The starting design is a nanobody that sits against a mostly helical face of the anti-sigma F factor antagonist from Clostridiaceae.

Target: MRLNLKTINKTLVITVFGDIDHHSSDEMRERIDRFIDNHSIRNIIFDFTNVNFMDSAGIGVIIGRYRKVSDMDGKVAIVNSRLHVKKLLEISGVHKIVGMYEEMDTAITEM

Starting nanobody: QVQLVESGGGLVQAGGSLRLSCAASGFTDDIVVIYWYRQAPGKEREWVAAIITLLGSTEYADSVKGRFTISRDNAKNTVYLQMNSLKPEDTAVYYCYVRTPRAYWGQGTQVTVSA

Numbering is sequential along each chain, not by an antibody scheme. The binder's CDR2 residues Ile52, Leu54 and Leu55 gather around target Ser92, while Glu59 forms a salt bridge with target Arg29. In CDR1, Asp30 pairs with target Lys96, Val32 lies nearby, and Tyr35 meets target Ile63 and Arg67. Framework Tyr37 and Trp47 also lean on that arginine, and CDR3's Arg99 reaches target Tyr66. Every structure and outcome here comes from computation, not from experiment.

## Position 101

What happens on changing the binder's proline 101 to tryptophan? The substitution is predicted to be deleterious. Pro101 only grazes target Lys96 and Ile97, and the mutant cannot be placed reliably on the target. Those slight contacts do not explain the result, though proline's rigidity may help shape CDR3.

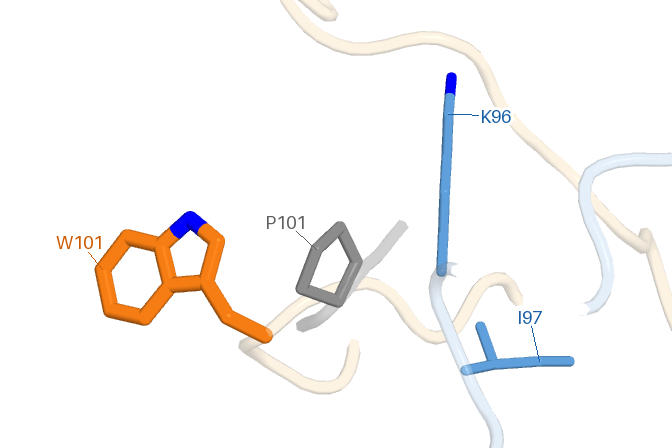
Proline 101 to tryptophan near target Lys96 and Ile97, with the old side chain gray, the new one orange and target residues blue. Dashes in these pictures mark polar contacts in a single prediction; only those that persist from model to model count as bonds in the text.

## Position 59

How does the binder fare with glutamate 59 to glutamine? The calculation disfavors it. Glu59 rests against target Gly60 and pairs with target Arg29, whereas the mutant has no dependable modelled position. Glutamine keeps the shape but removes the charge, suggesting that the salt bridge matters.

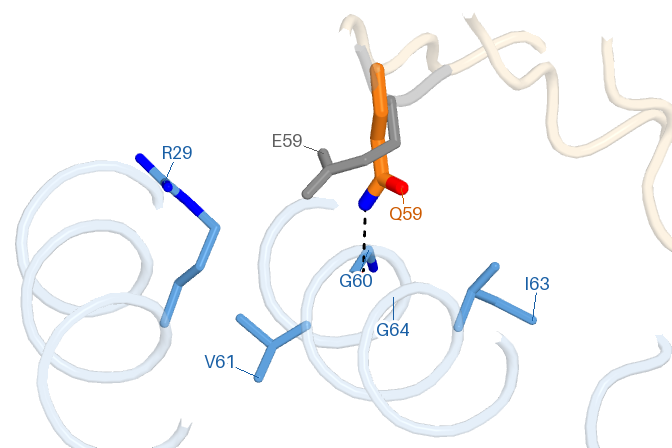
Glutamate 59 to glutamine, with target Arg29, Gly60 and Gly64.

## Positions 35, 54 and 55

What comes of combining tyrosine 35 to phenylalanine, leucine 54 to serine and leucine 55 to valine? This mutant is strongly favored and becomes the running best.

Phe35 keeps target Ile63 and Arg67 and adds Tyr66. Both leucines touched target Ser92; now Ser54 also hydrogen-bonds to the backbone of target Ile91 and Ser92, and Val55 also reaches target Ser56 and Ile59. Binder Ser57 gains a hydrogen bond to the target's Ser56 backbone, although Ile52 leaves target Ser92 and Arg99 loses its packing against target Tyr66. Smaller side chains may let CDR2 settle closer, but this mutant cannot apportion the credit.

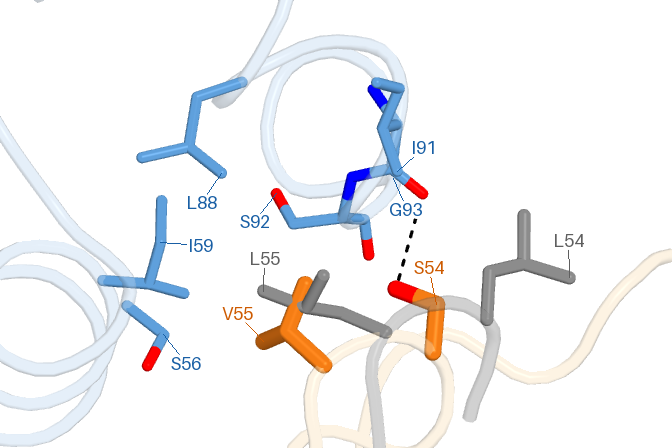
Leucine 54 to serine and leucine 55 to valine, with target Ser56, Ile59, Ile91 and Ser92.

## Position 57

What is the effect of serine 57 to aspartate? It is predicted to be strongly deleterious. Ser57 bonds to the backbone of target Ser56. Aspartate touches and hydrogen-bonds to that serine and bonds to the target's Ala57 backbone, but binder Val55 loses target Ile59. The larger, charged group probably disturbs the neighboring fit, outweighing its new bonds.

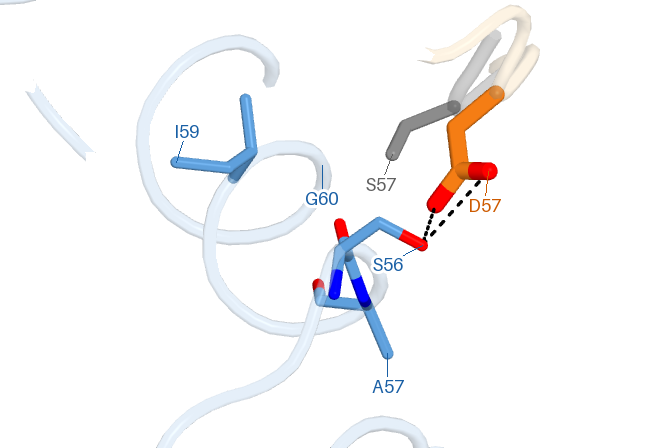
Serine 57 to aspartate beside target Ser56, Ala57 and Ile59.

## Position 35

How does phenylalanine 35 to leucine compare? The calculation strongly disfavors it. Phe35 spans target Ile63, Tyr66 and Arg67, while the mutant's placement is uncertain. Leucine is also hydrophobic, so the site seems to need the breadth of a flat ring.

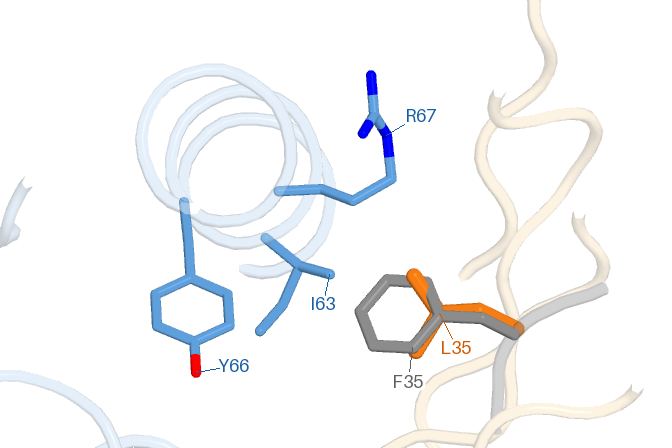
Phenylalanine 35 to leucine, with target Ile63, Tyr66 and Arg67.

## Position 99

What follows from arginine 99 to glutamine? A large deleterious effect is predicted. Arg99 hydrogen-bonds to target Tyr66, and with glutamine no trustworthy arrangement of the complex emerges. Glutamine can donate hydrogen bonds too, but may lack the necessary reach or charge.

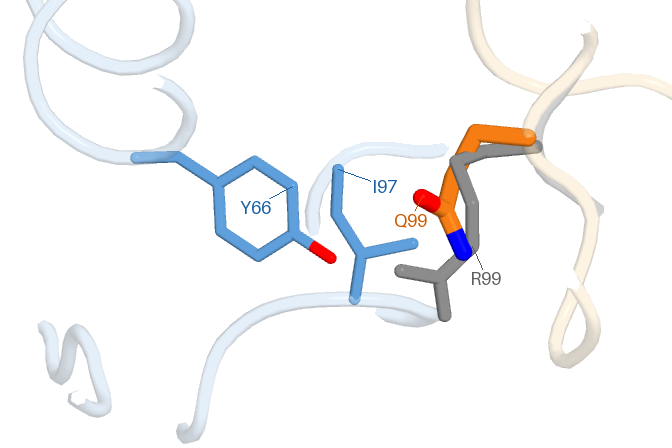
Arginine 99 to glutamine near target Tyr66 and Ile97.

## Position 52

Does isoleucine 52 to valine make a difference? It is predicted to be beneficial, and the mutant becomes the running best. Valine retains isoleucine's contacts with target Ile59 and Ile63, and binder Ser57 now touches target Ile59 as well. Removing one carbon plausibly lets the loop sit more snugly.

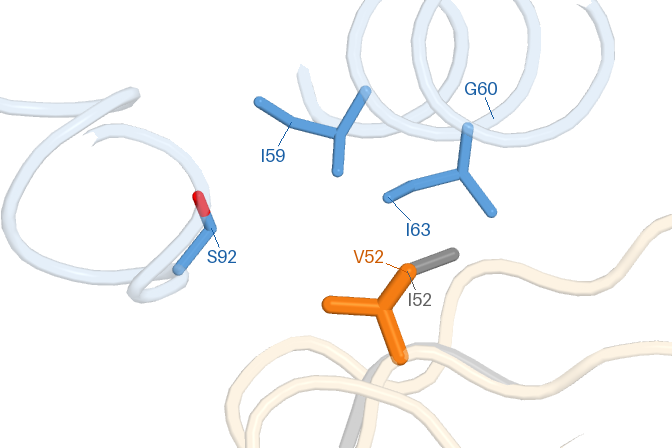
Isoleucine 52 to valine, with target Ile59, Ile63 and Ser92.

## Position 35 again

What about returning phenylalanine 35 to tyrosine? This is strongly disfavored by the calculation. The ring keeps target Arg67 but loses Ile63 and Tyr66, and binder Tyr37 loses a hydrogen bond to target Asp71. The added hydroxyl seems to fit poorly in this largely nonpolar spot, which suggests that Phe35 contributed to the earlier combined gain.

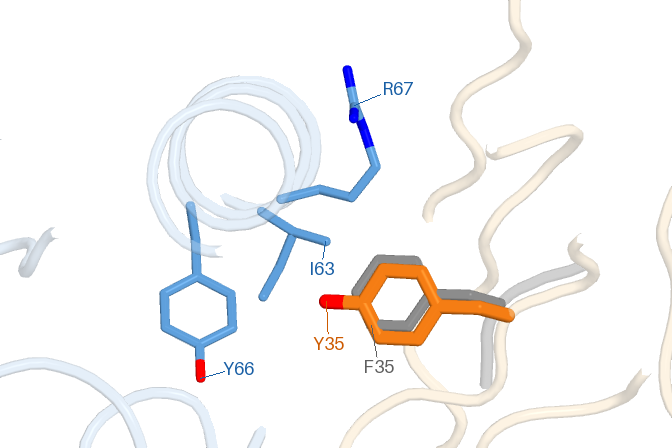
Phenylalanine 35 to tyrosine against target Ile63, Tyr66 and Arg67.

## Position 33

Where does valine 33 to methionine lead? The substitution is predicted to be strongly deleterious. Val33 touches target Ile63, and methionine extends further, to Tyr66 and Ile97. Binder Arg99 gains target Ile97, while Val32 loses target Lys96. The added contacts do not account for the decline; the long, flexible side chain may crowd CDR1.

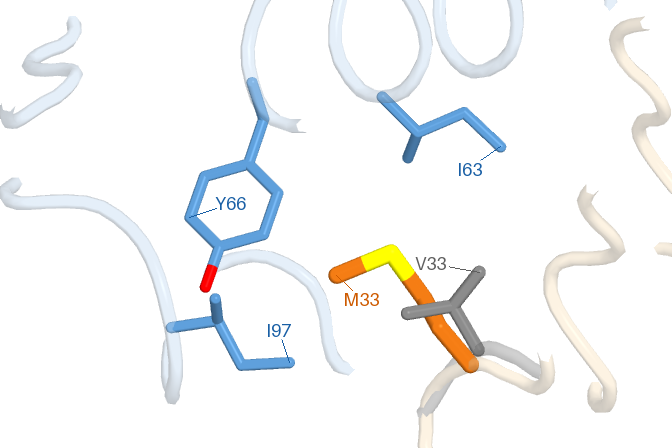
Valine 33 to methionine among target Ile63, Tyr66 and Ile97.

## Positions 35, 52 and 54

How do phenylalanine 35 to tyrosine, valine 52 to tyrosine and serine 54 to valine act together? The calculation strongly disfavors the mutant and cannot settle its position. Tyr35 is already costly alone. Tyr52 may be too bulky against target Ile59 and Ile63, and Val54 lacks a hydroxyl for bonding to the target's Ile91 and Ser92 backbone, but neither effect is isolated.

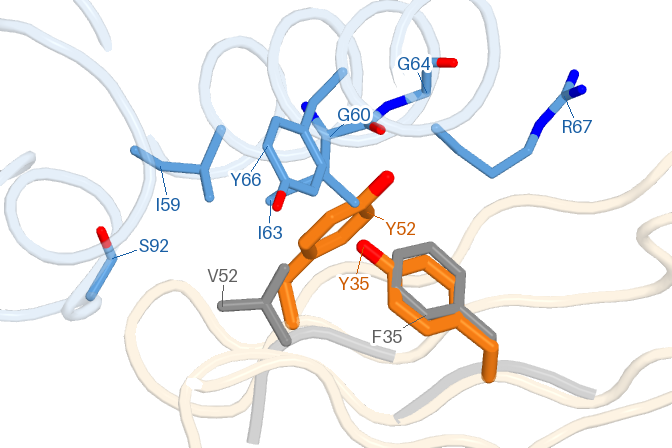
Valine 52 to tyrosine and phenylalanine 35 to tyrosine, laid onto the earlier design's pose, with target Ile59, Ile63, Tyr66 and Arg67.

## Positions 32, 54 and 59

What results from valine 32 to isoleucine, serine 54 to proline and glutamate 59 to aspartate? Together they are predicted to be strongly deleterious.

Ile32 keeps target Gly93, Lys96 and Ile97. Pro54 still touches target Ser92 but forfeits serine's hydrogen bonds. Asp59 preserves the salt bridges that Glu59 now makes with target Arg29 and Arg65, but not its packing against Arg29, Gly60 and Gly64. Binder Val33 also loses target Ile63, and Tyr37 its bond to target Asp71. Any of these losses could contribute.

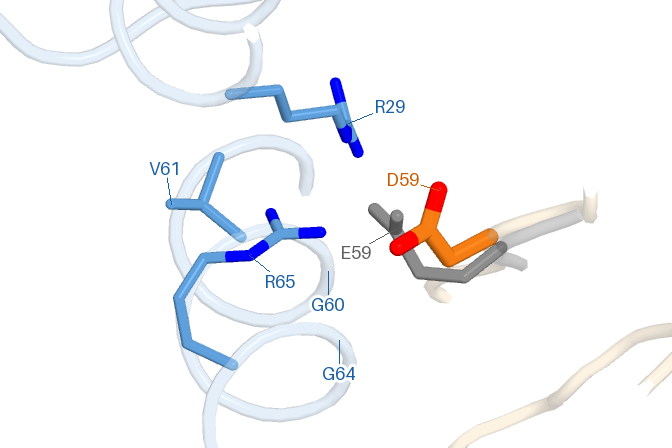
Glutamate 59 to aspartate, with target Arg29, Gly60, Gly64 and Arg65.

## Positions 30, 55 and 59

And aspartate 30 to proline, with valine 55 to isoleucine and glutamate 59 to aspartate? The combination is disfavored. Pro30 gives up the salt bridge to target Lys96 and merely brushes it. Ile55 holds target Ile59 and Ser92 but loses Ser56. Asp59 keeps both salt bridges yet loses target Gly60. A new hydrogen bond from binder Thr58's backbone to target Arg29 apparently does not compensate, and no single substitution can be blamed.

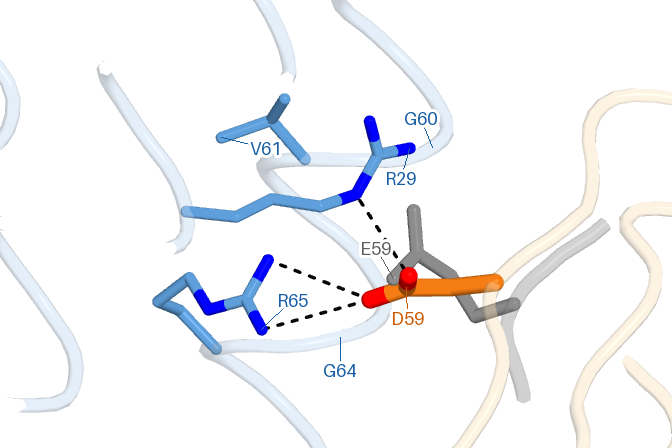
Glutamate 59 to aspartate in this combination, beside target Arg29, Gly60 and Arg65.

## Position 57 again

What does serine 57 to leucine do? The calculation strongly disfavors it. Leucine touches target Ser56 but loses serine's backbone hydrogen bond there and its contact with target Ile59. Binder Val55 parts from both residues, and Tyr37 from target Arg67. Since aspartate also fares badly, this position probably has room only for a small side chain.

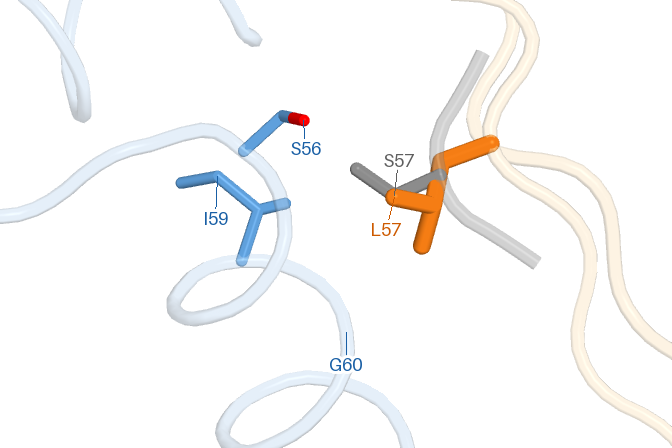
Serine 57 to leucine near target Ser56, Ile59 and Gly60.

## Position 55

How is valine 55 to phenylalanine received? It is predicted to be deleterious. The ring keeps target Ser56 and Ser92 and trades Ile59 for Leu88 and Ile91. Meanwhile binder Ser54 loses its bond to target Ile91, Ser57 leaves target Ile59, and Val32 leaves target Lys96. The ring seems to find its new partners at its neighbors' expense.

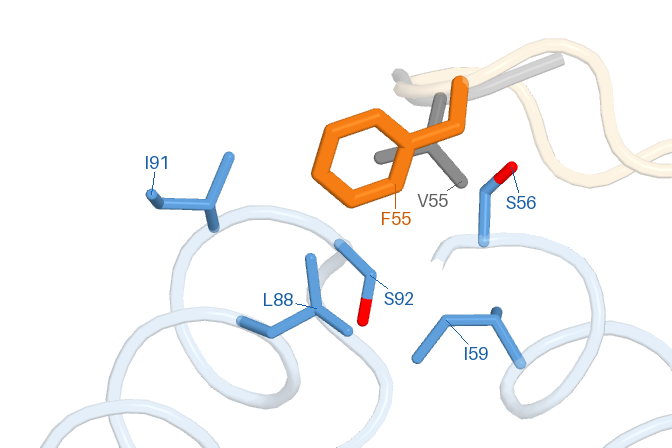
Valine 55 to phenylalanine, with target Ser56, Ile59, Leu88, Ile91 and Ser92.

## Position 34

What does the calculation make of isoleucine 34 to valine? It favors the substitution, which is carried into the running best. Neither side chain touches the target consistently, so contacts offer no explanation. A change in the nanobody's internal packing might adjust the flanking Val33 and Phe35.

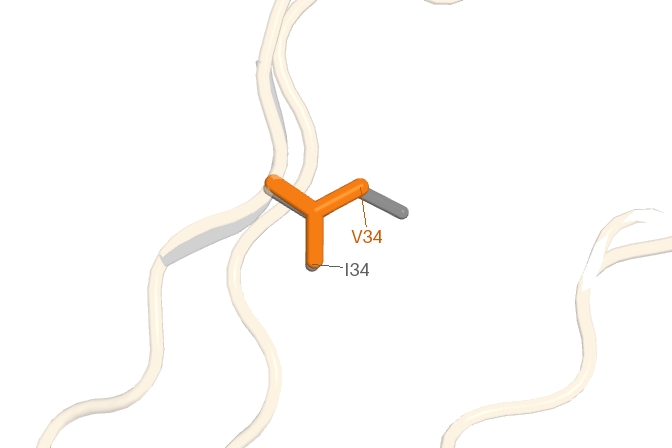
Isoleucine 34 to valine, with no target residue close enough to be drawn.

## Position 52 again

In this background, what happens on returning valine 52 to isoleucine? The mutant is predicted to be deleterious. Val52 now touches target Ile59, Ile63 and Ser92. Isoleucine loses Ser92, and binder Ser57 loses target Ile59, mirroring the earlier comparison and again suggesting a tight space.

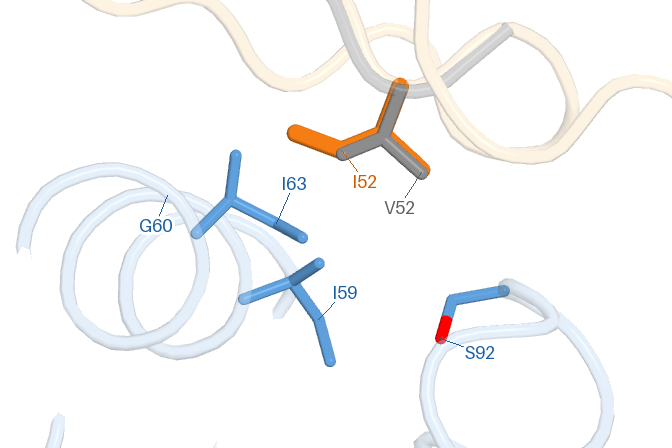
Valine 52 to isoleucine beside target Ile59, Ile63 and Ser92.

## What the target wants

The overall best carries Val34, Phe35, Val52, Ser54 and Val55. It is strongly favored over the start, and its interface is predicted with confidence.

Final nanobody: QVQLVESGGGLVQAGGSLRLSCAASGFTDDIVVVFWYRQAPGKEREWVAAIVTSVGSTEYADSVKGRFTISRDNAKNTVYLQMNSLKPEDTAVYYCYVRTPRAYWGQGTQVTVSA

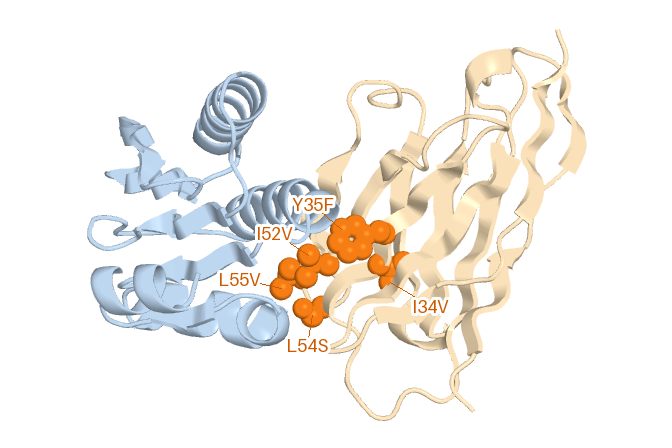
The whole final complex, with the target pale blue, the binder pale orange and side chains that differ from the start as orange spheres.

The predictions favor compact hydrophobic side chains over the target's Ile59, Ile63 and Ile97, supplied by binder Val32, Val33, Val52 and Val55, with Val34 away from the interface. Binder position 35 does best with phenylalanine across target Ile63, Tyr66 and Arg67, alongside Tyr37 and Trp47, which are never varied.

For polar contacts, the predictions favor small serines at binder positions 54 and 57 that bond to the target's backbone, although Ser54 is only tested in combinations. They also favor the acidic Glu59 between target Arg29 and Arg65, and the long Arg99 reaching target Tyr66.

The changes to avoid, by these calculations, are extra bulk at binder positions 33, 52, 55, 57 and 101, tyrosine or leucine at 35, and glutamine in place of the charges at 59 and 99. A side chain that gains contacts is often still disfavored when its neighbors lose theirs.